Student: The site on Peptidase E from Flavobacteriaceae mixes exposed hydrophobic side chains with acids and bases. How can a minibinder cover the greasy parts while still giving the charged groups partners?

The target sequence is: MKIKGLKKGLLLLLLPLLAFSTAHKFYLSVTNVQYSEKDEAVQITSRVFIDDFEDVLEERYGVYPNLATPLESETADTYIEKYLRSKLLIRIDGKQVDYKFLGKKYDNDVMVCYLEVPKIKLSKIKSIELQNEVLTDMFEEQQNVLHFKINGKKKSFVLMKDSNKGMLKL

The starting binder is: MSLDTQILKILRKLGSVNSYETKIKLLEEAAEVEKKKDPDFEVKEIKVEYDPKTGYPSIFFVKKDGEEVLVIALKQ

Predicted starting complex, target first:
Amino acid sequence: MKIKGLKKGLLLLLLPLLAFSTAHKFYLSVTNVQYSEKDEAVQITSRVFIDDFEDVLEERYGVYPNLATPLESETADTYIEKYLRSKLLIRIDGKQVDYKFLGKKYDNDVMVCYLEVPKIKLSKIKSIELQNEVLTDMFEEQQNVLHFKINGKKKSFVLMKDSNKGMLKL
Amino acid sequence: MSLDTQILKILRKLGSVNSYETKIKLLEEAAEVEKKKDPDFEVKEIKVEYDPKTGYPSIFFVKKDGEEVLVIALKQ
């Protein structure tokens, strides 16, 4: 349905209004992928809701990390990293590569994770692919937005459980 | 607060409200945040498409040049 120019049967008009008006929680993340010439590295910033991430750490590992509070567990980063490595995969030229967990910060109710694939010369690679399954094991409706902005190229994806990969050809 | 965090918070709030007018205002706010990230991101209308088999809506920003950008797909 378009907000402007709606062509109507009475039933079609009522259906969009009813469905759009209902409350429905959205499960979302955003991941940005860039390249640093200075660091010669692919740099990834992933934003996830703190409460959603606490839920999955409890479900998968039985831990209560108390993220973004003074009582945050000393092992929180260990479990965050373990989960990310199991659910967020990076491929360079079709081959999976390891990445560093550089750390995290909190921005309101969002956790920001900083990841890096070091020792990458951009001129030597042909593609970067991200497979992002973060929270899709917890929430069927999880949508993981992916933005590439590398060497003047921009490409974006909405990744879901059934379509969890996005690739930028260089 | 980063622009990406702002967009995430707006979209999460979109799901928690049940007023059509409020949902539209939130989507317009999200479009303005996207324009701050990319000045060429100009939205002329918001489009909602329903899957005829499932009834699940998908929400798109329709840009000035006619490009449709998926904002969110609601699945159950």

Tutor: We can follow edits to the binder and compare each candidate with the running best, which at first is the starting design. All the structures and binding effects here are computed, and none is measured.

Student: What happens with K37E+L74A?

Tutor: The pair is expected to hurt. In the starting binder, K37 on helix 2 only grazes target H147, while L74, in the final loop, rests against target H24 and F26. Alanine would give up much of that ring contact, but the candidate has no reliable predicted placement, and the charge reversal could also contribute.

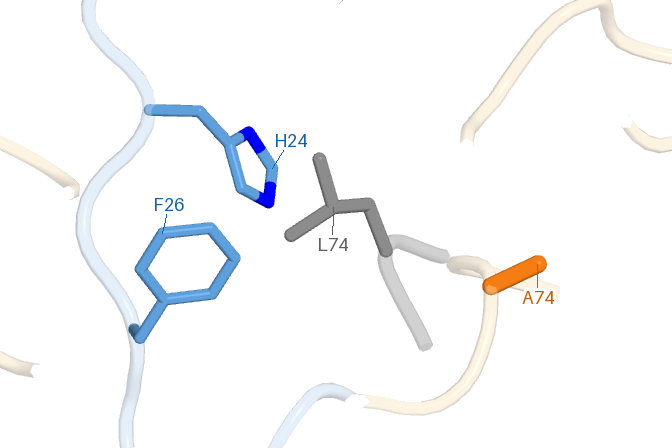
L74A is shown near target H24 and F26, with the old side chain gray, the new one orange and target residues blue. Each close-up shows one of several predicted models, with close polar atoms joined by dashes; the description keeps to bonds found in a majority of the models.

Student: How does L8F fare?

Tutor: It is expected to reduce affinity sharply. The binder's L8, on helix 1, nestles among target L28, S29, V30, R47, F49 and V110. A broad, rigid ring may not fit where the branched leucine does, though the variant's binding geometry is too uncertain to show a clash.

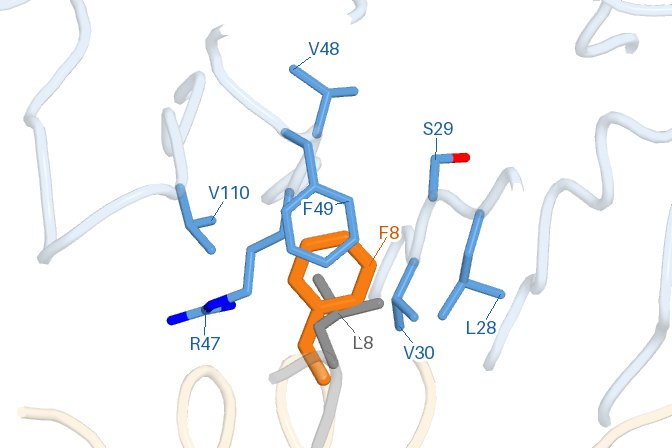
L8F is shown among target L28, S29, V30, R47, V48, F49 and V110.

Student: And K23E+K75Q?

Tutor: Together they are expected to hurt badly. The binder's K23, on helix 2, lies against target F20 and S21 and hydrogen-bonds to the backbone of T22. Its K75, in the final loop, just brushes target H24 and E141. Glutamate cannot donate lysine's hydrogen bond, which is a possible cause, but the edits come together and the new pose is unreliable.

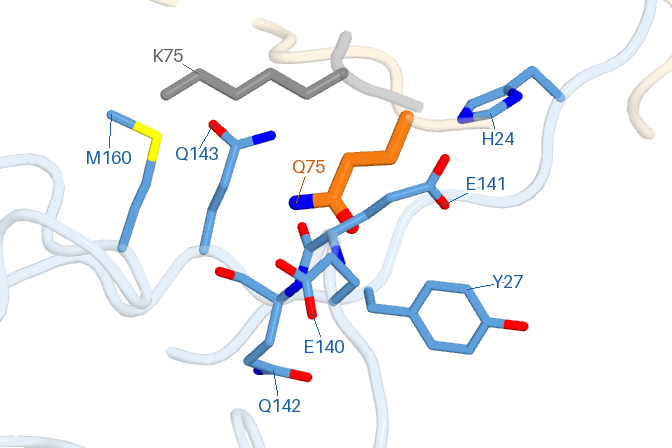
K75Q is shown near target H24, E140, E141 and Q143, with the variant laid onto the earlier design's pose.

Student: What about I24T?

Tutor: Expect reduced affinity. The binder's I24, also on helix 2, contacts target F20. Threonine is smaller and brings a hydroxyl, so it probably makes a poorer neighbor for that nonpolar ring. No trustworthy pose is available to check this.

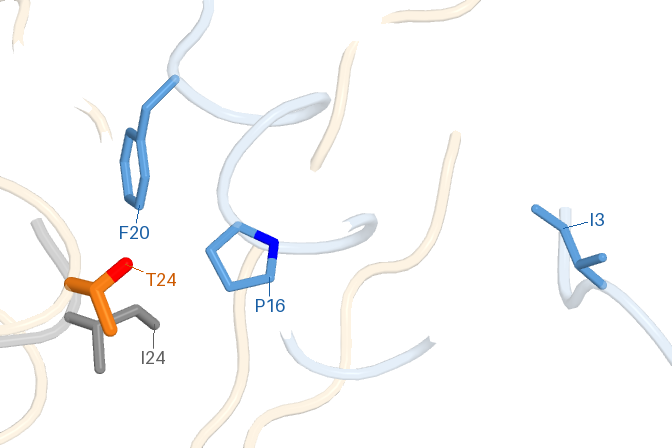
I24T is shown with target I3, P16 and F20.

Student: What does Y50Q do?

Tutor: It is expected to enhance affinity greatly, and this candidate becomes the running best. On the binder's strand 1, Y50 lies against target P16 and hydrogen-bonds to its backbone, whereas glutamine hardly reaches it. Elsewhere, binder Y20 gains contact with target I3, and binder K75 bonds to the backbone of target E140. Perhaps the smaller side chain lets the surfaces settle better, but the contacts do not clearly explain so large a gain.

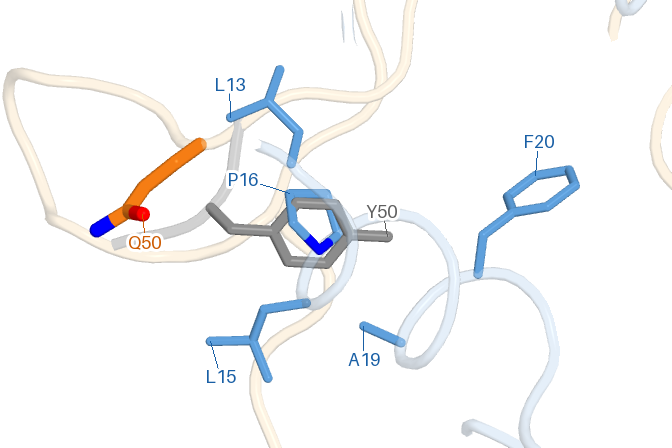
Y50Q is shown beside target L13, L15, P16, A19 and F20.

Student: With Y50Q in place, how does L8F do?

Tutor: Once more it is expected to hurt severely, and again the placement is doubtful. The binder's leucine has the same neighbors as before, including target L28, V30 and F49. The same result in both backgrounds suggests that the space suits an aromatic ring poorly.

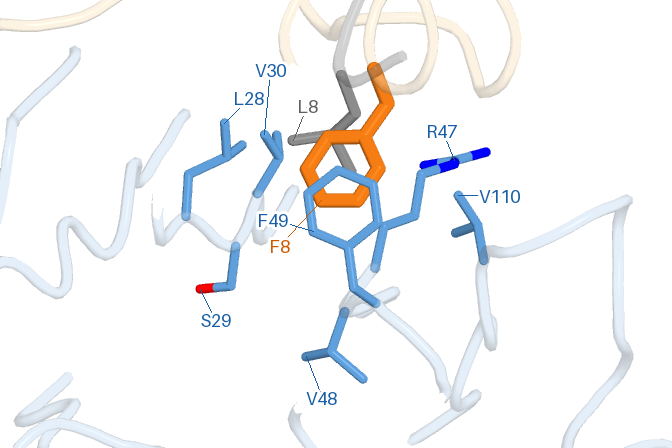
L8F is shown on the Y50Q background, with target L28, V30, R47, F49 and V110.

Student: What comes of N18D?

Tutor: Predicted affinity is essentially unchanged, so the running best stays. This binder loop position skims target S21 and A23 as either asparagine or aspartate, and the new charge finds no partner. Binder Y20 loses its contact with target I3, which suggests that contact counts for little.

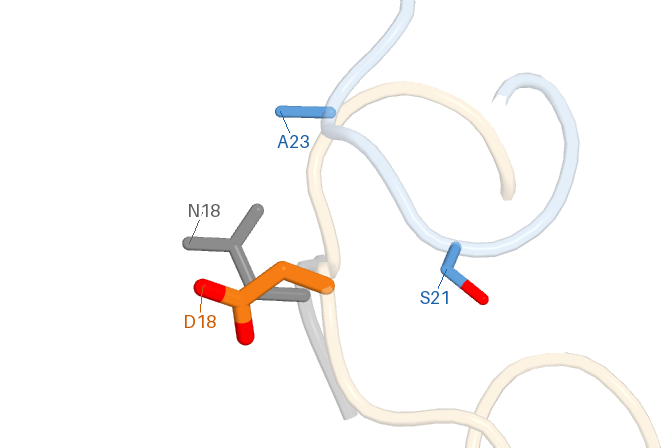
N18D is shown next to target S21 and A23.

Student: How about T5N?

Tutor: A large drop in affinity is expected. The binder's T5, on helix 1, hydrogen-bonds to target R47 and D107 and sits against D107 and V110. Asparagine keeps only the V110 contact. Binder S2 also loses its backbone bond to target D107, and binder K9 parts from target N108. Threonine's hydroxyl can both donate and accept, and it seems well placed between the base and the acid. Asparagine is polar too, but its longer reach apparently misses them.

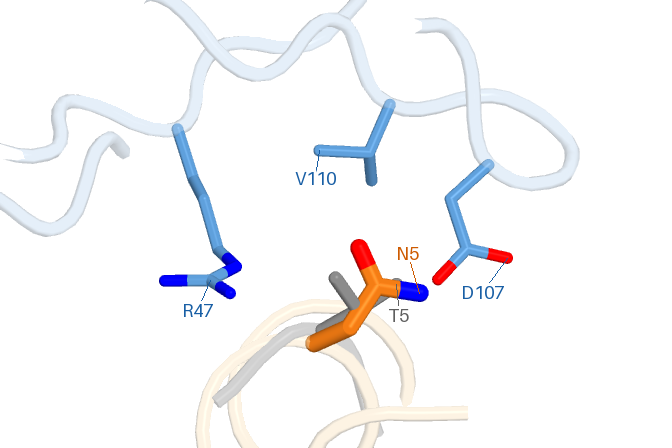
T5N is shown with target R47, D107 and V110.

Student: What is the outcome for A73V+K75Q?

Tutor: This pair is expected to help, and it joins Y50Q in the running best. On the binder's strand 3, valine keeps alanine's backbone hydrogen bond to target Q143 and adds side-chain contact with Q143 and M160. Binder K75 gives up its bonds to target H24 and E140 and its contact with E141, and the glutamine only grazes target A19. New hydrogen bonds link binder S2 to target D107, binder K23 to the target's T22 backbone, and binder Q76 to the target's E141 backbone. Extra nonpolar coverage from valine is a plausible reason, but neither edit can claim the credit alone.

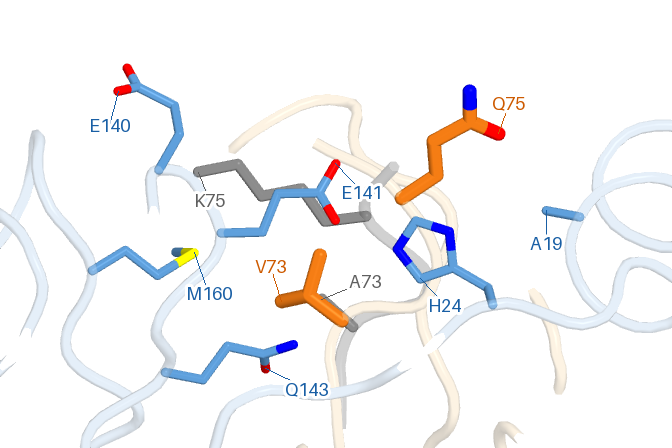
A73V and K75Q are shown with target A19, H24, E140, E141, Q143 and M160.

Student: Where does G15F+L70V lead?

Tutor: It is expected to hurt a great deal. The binder's G15, on helix 1, makes a backbone-to-backbone hydrogen bond with target H24. Phenylalanine replaces that with contact against target F26, while position 70 on the binder's strand 3 touches target V158 as either leucine or valine. Some contacts appear elsewhere, but hydrogen bonds from binder D4 to target N32 and from binder K23 to target T22 vanish. Glycine may be what lets the backbones approach, although L70V could share the blame.

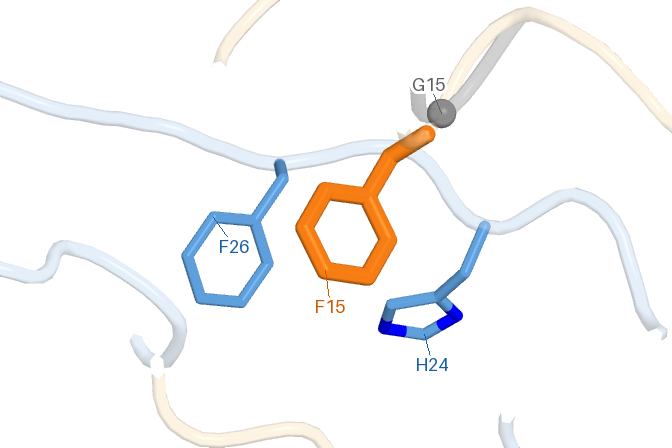
G15F is shown beside target H24 and F26.

Student: And Y20Q?

Tutor: That edit is expected to reduce affinity. The binder's Y20, on helix 2, lies against target L10 and F20, whereas glutamine holds no lasting contact. The binder shifts, and its K23 loses hold of target F20 and T22. The aromatic ring probably helps seat this helix on the hydrophobic stretch, so the swap that is favorable at binder position 50 does not transfer here.

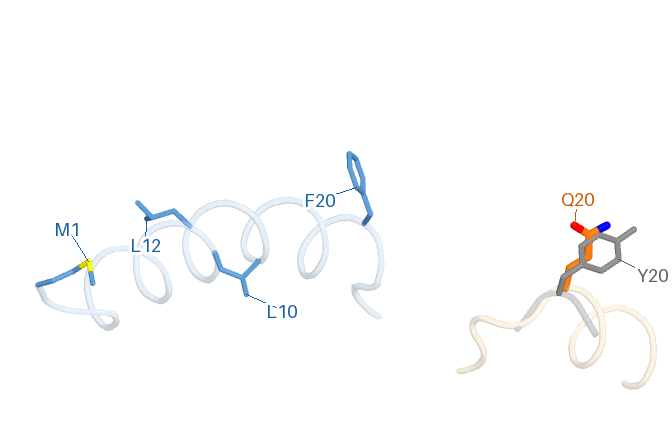
Y20Q is shown with target M1, L10, L12 and F20.

Student: What do you expect from G15Y+K23Y?

Tutor: Affinity is expected to fall steeply. The tyrosine at binder position 15 spreads over target A23, H24, K25 and F26, but the backbone bond to H24 is gone. The one at binder position 23 touches target L15, replacing lysine's bonds to the backbones of target F20 and T22. The pose moves, and binder Y20 leaves target F20. Added surface contact apparently fails to repay the lost bonds, though the two edits cannot be separated.

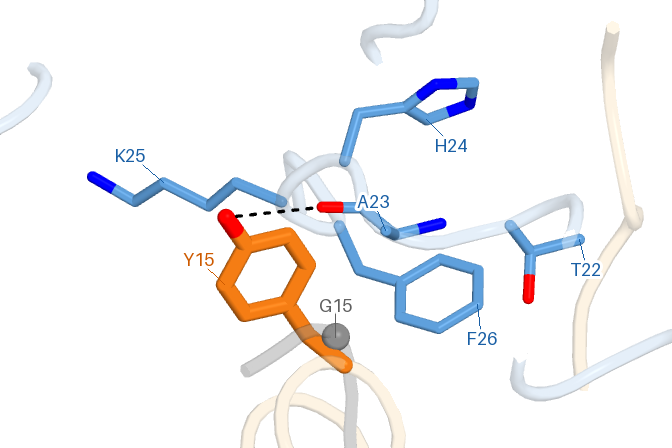
G15Y is shown with target T22, A23, H24, K25 and F26.

Student: What does E45R change?

Tutor: It is expected neither to help nor to hurt appreciably, and it is not carried forward. At this position on the binder's strand 1, neither glutamate nor arginine stays in contact with the target. That likely explains why even a charge reversal passes unnoticed.

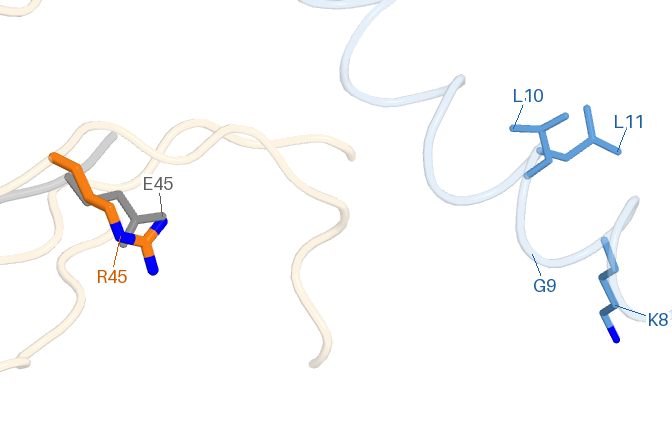
E45R is shown with target K8, G9, L10 and L11.

Student: How does K9Q+K23T turn out?

Tutor: The combination is expected to reduce affinity substantially. The binder's K9, on helix 1, touches target N108 and forms a salt bridge with target D109. Glutamine still hydrogen-bonds to D109 but cannot pair charges with it. Threonine at binder position 23, much shorter than lysine, loses steady contact altogether. As the pose shifts, binder G15 loses its bond to target H24, and binder Y20 and L27 come away from target F20. Either edit, or both, could be responsible.

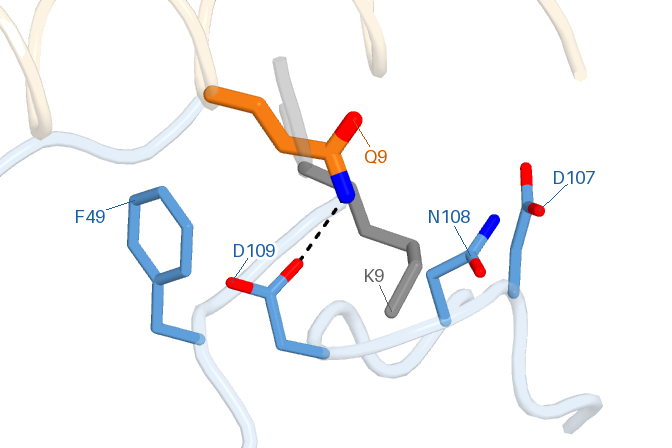
K9Q is shown near target F49, D107, N108 and D109.

Student: What about E45R+I46L?

Tutor: These are expected to hurt heavily. Neither of these strand 1 positions holds the target in the running best. Now the arginine brushes target I3 and L6, and the leucine rests on target L6. However, binder L27 and V48 lose target F20, and binder K23 loses its bond to target T22. Since E45R alone is neutral, suspicion falls on I46L or its combination with the arginine. Isoleucine's branching near the backbone suits a strand, so leucine may subtly disturb the binder's shape.

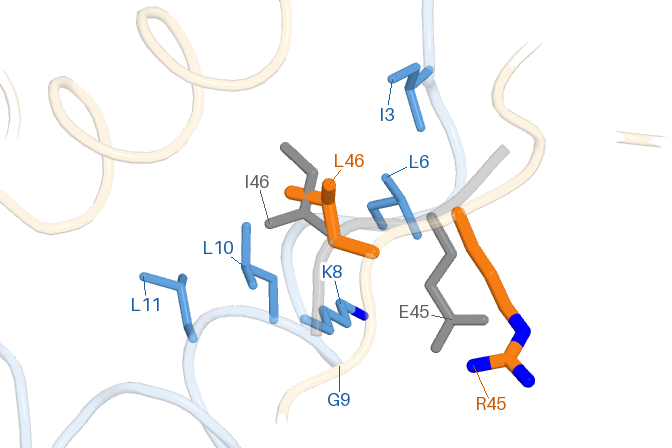
I46L and E45R are shown with target I3, L6, K8, G9, L10 and L11.

Student: And L8V?

Tutor: It is expected to hurt, so the running best holds. Valine on the binder's helix 1 keeps target V30 and F49 but no longer reaches L28, S29, R47 or V110. Binder L11 picks up target L28 as binder I72 loses it, and binder D4 loses its bond to target N32. Valine seems too small for this space, just as phenylalanine seems too bulky.

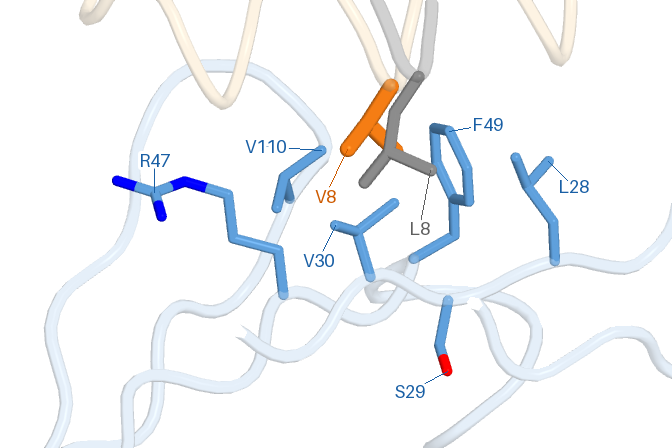
L8V is shown among target L28, S29, V30, R47, F49 and V110.

Student: Which design comes out best overall?

Tutor: The one carrying Y50Q+A73V+K75Q. It is expected to bind far more strongly than the start, and its interface is predicted with confidence.

Its sequence is: MSLDTQILKILRKLGSVNSYETKIKLLEEAAEVEKKKDPDFEVKEIKVEQDPKTGYPSIFFVKKDGEEVLVIVLQQ

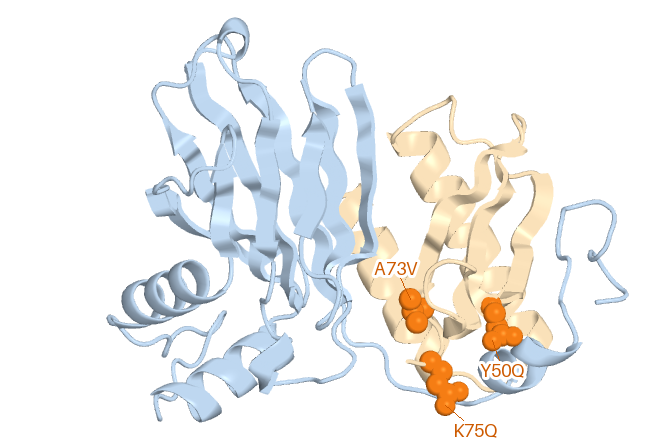
The final complex is shown with the target pale blue, the binder pale orange and the side chains that differ from the start as orange spheres.

Student: So what does this target want from a binder?

Tutor: On helix 1, the predictions favor leucine at binder position 8, filling the space around target L28, V30 and F49, and threonine at position 5, bridging target R47 and D107. Salt bridges join binder D4, K9 and R12 to target R47, D109 and the D51/D52 pair respectively, though none is tested in isolation.

Around target F20, they favor an aromatic binder Y20 and a nonpolar I24, with L27 and V48 alongside. Binder L74 covers target F26, glutamine is preferred to tyrosine at binder position 50, and V73 and Q75 are favored as a pair. Binder G15 and K23 both bond to the target's backbone and look worth keeping, although that evidence comes from paired edits.

Binder positions 18 and 45 tolerate the charge changes tried. The predictions argue against resizing binder L8, trading T5 for asparagine, putting polar side chains at 20 or 24, and, less certainly, adding a ring at 15 or leucine at 46.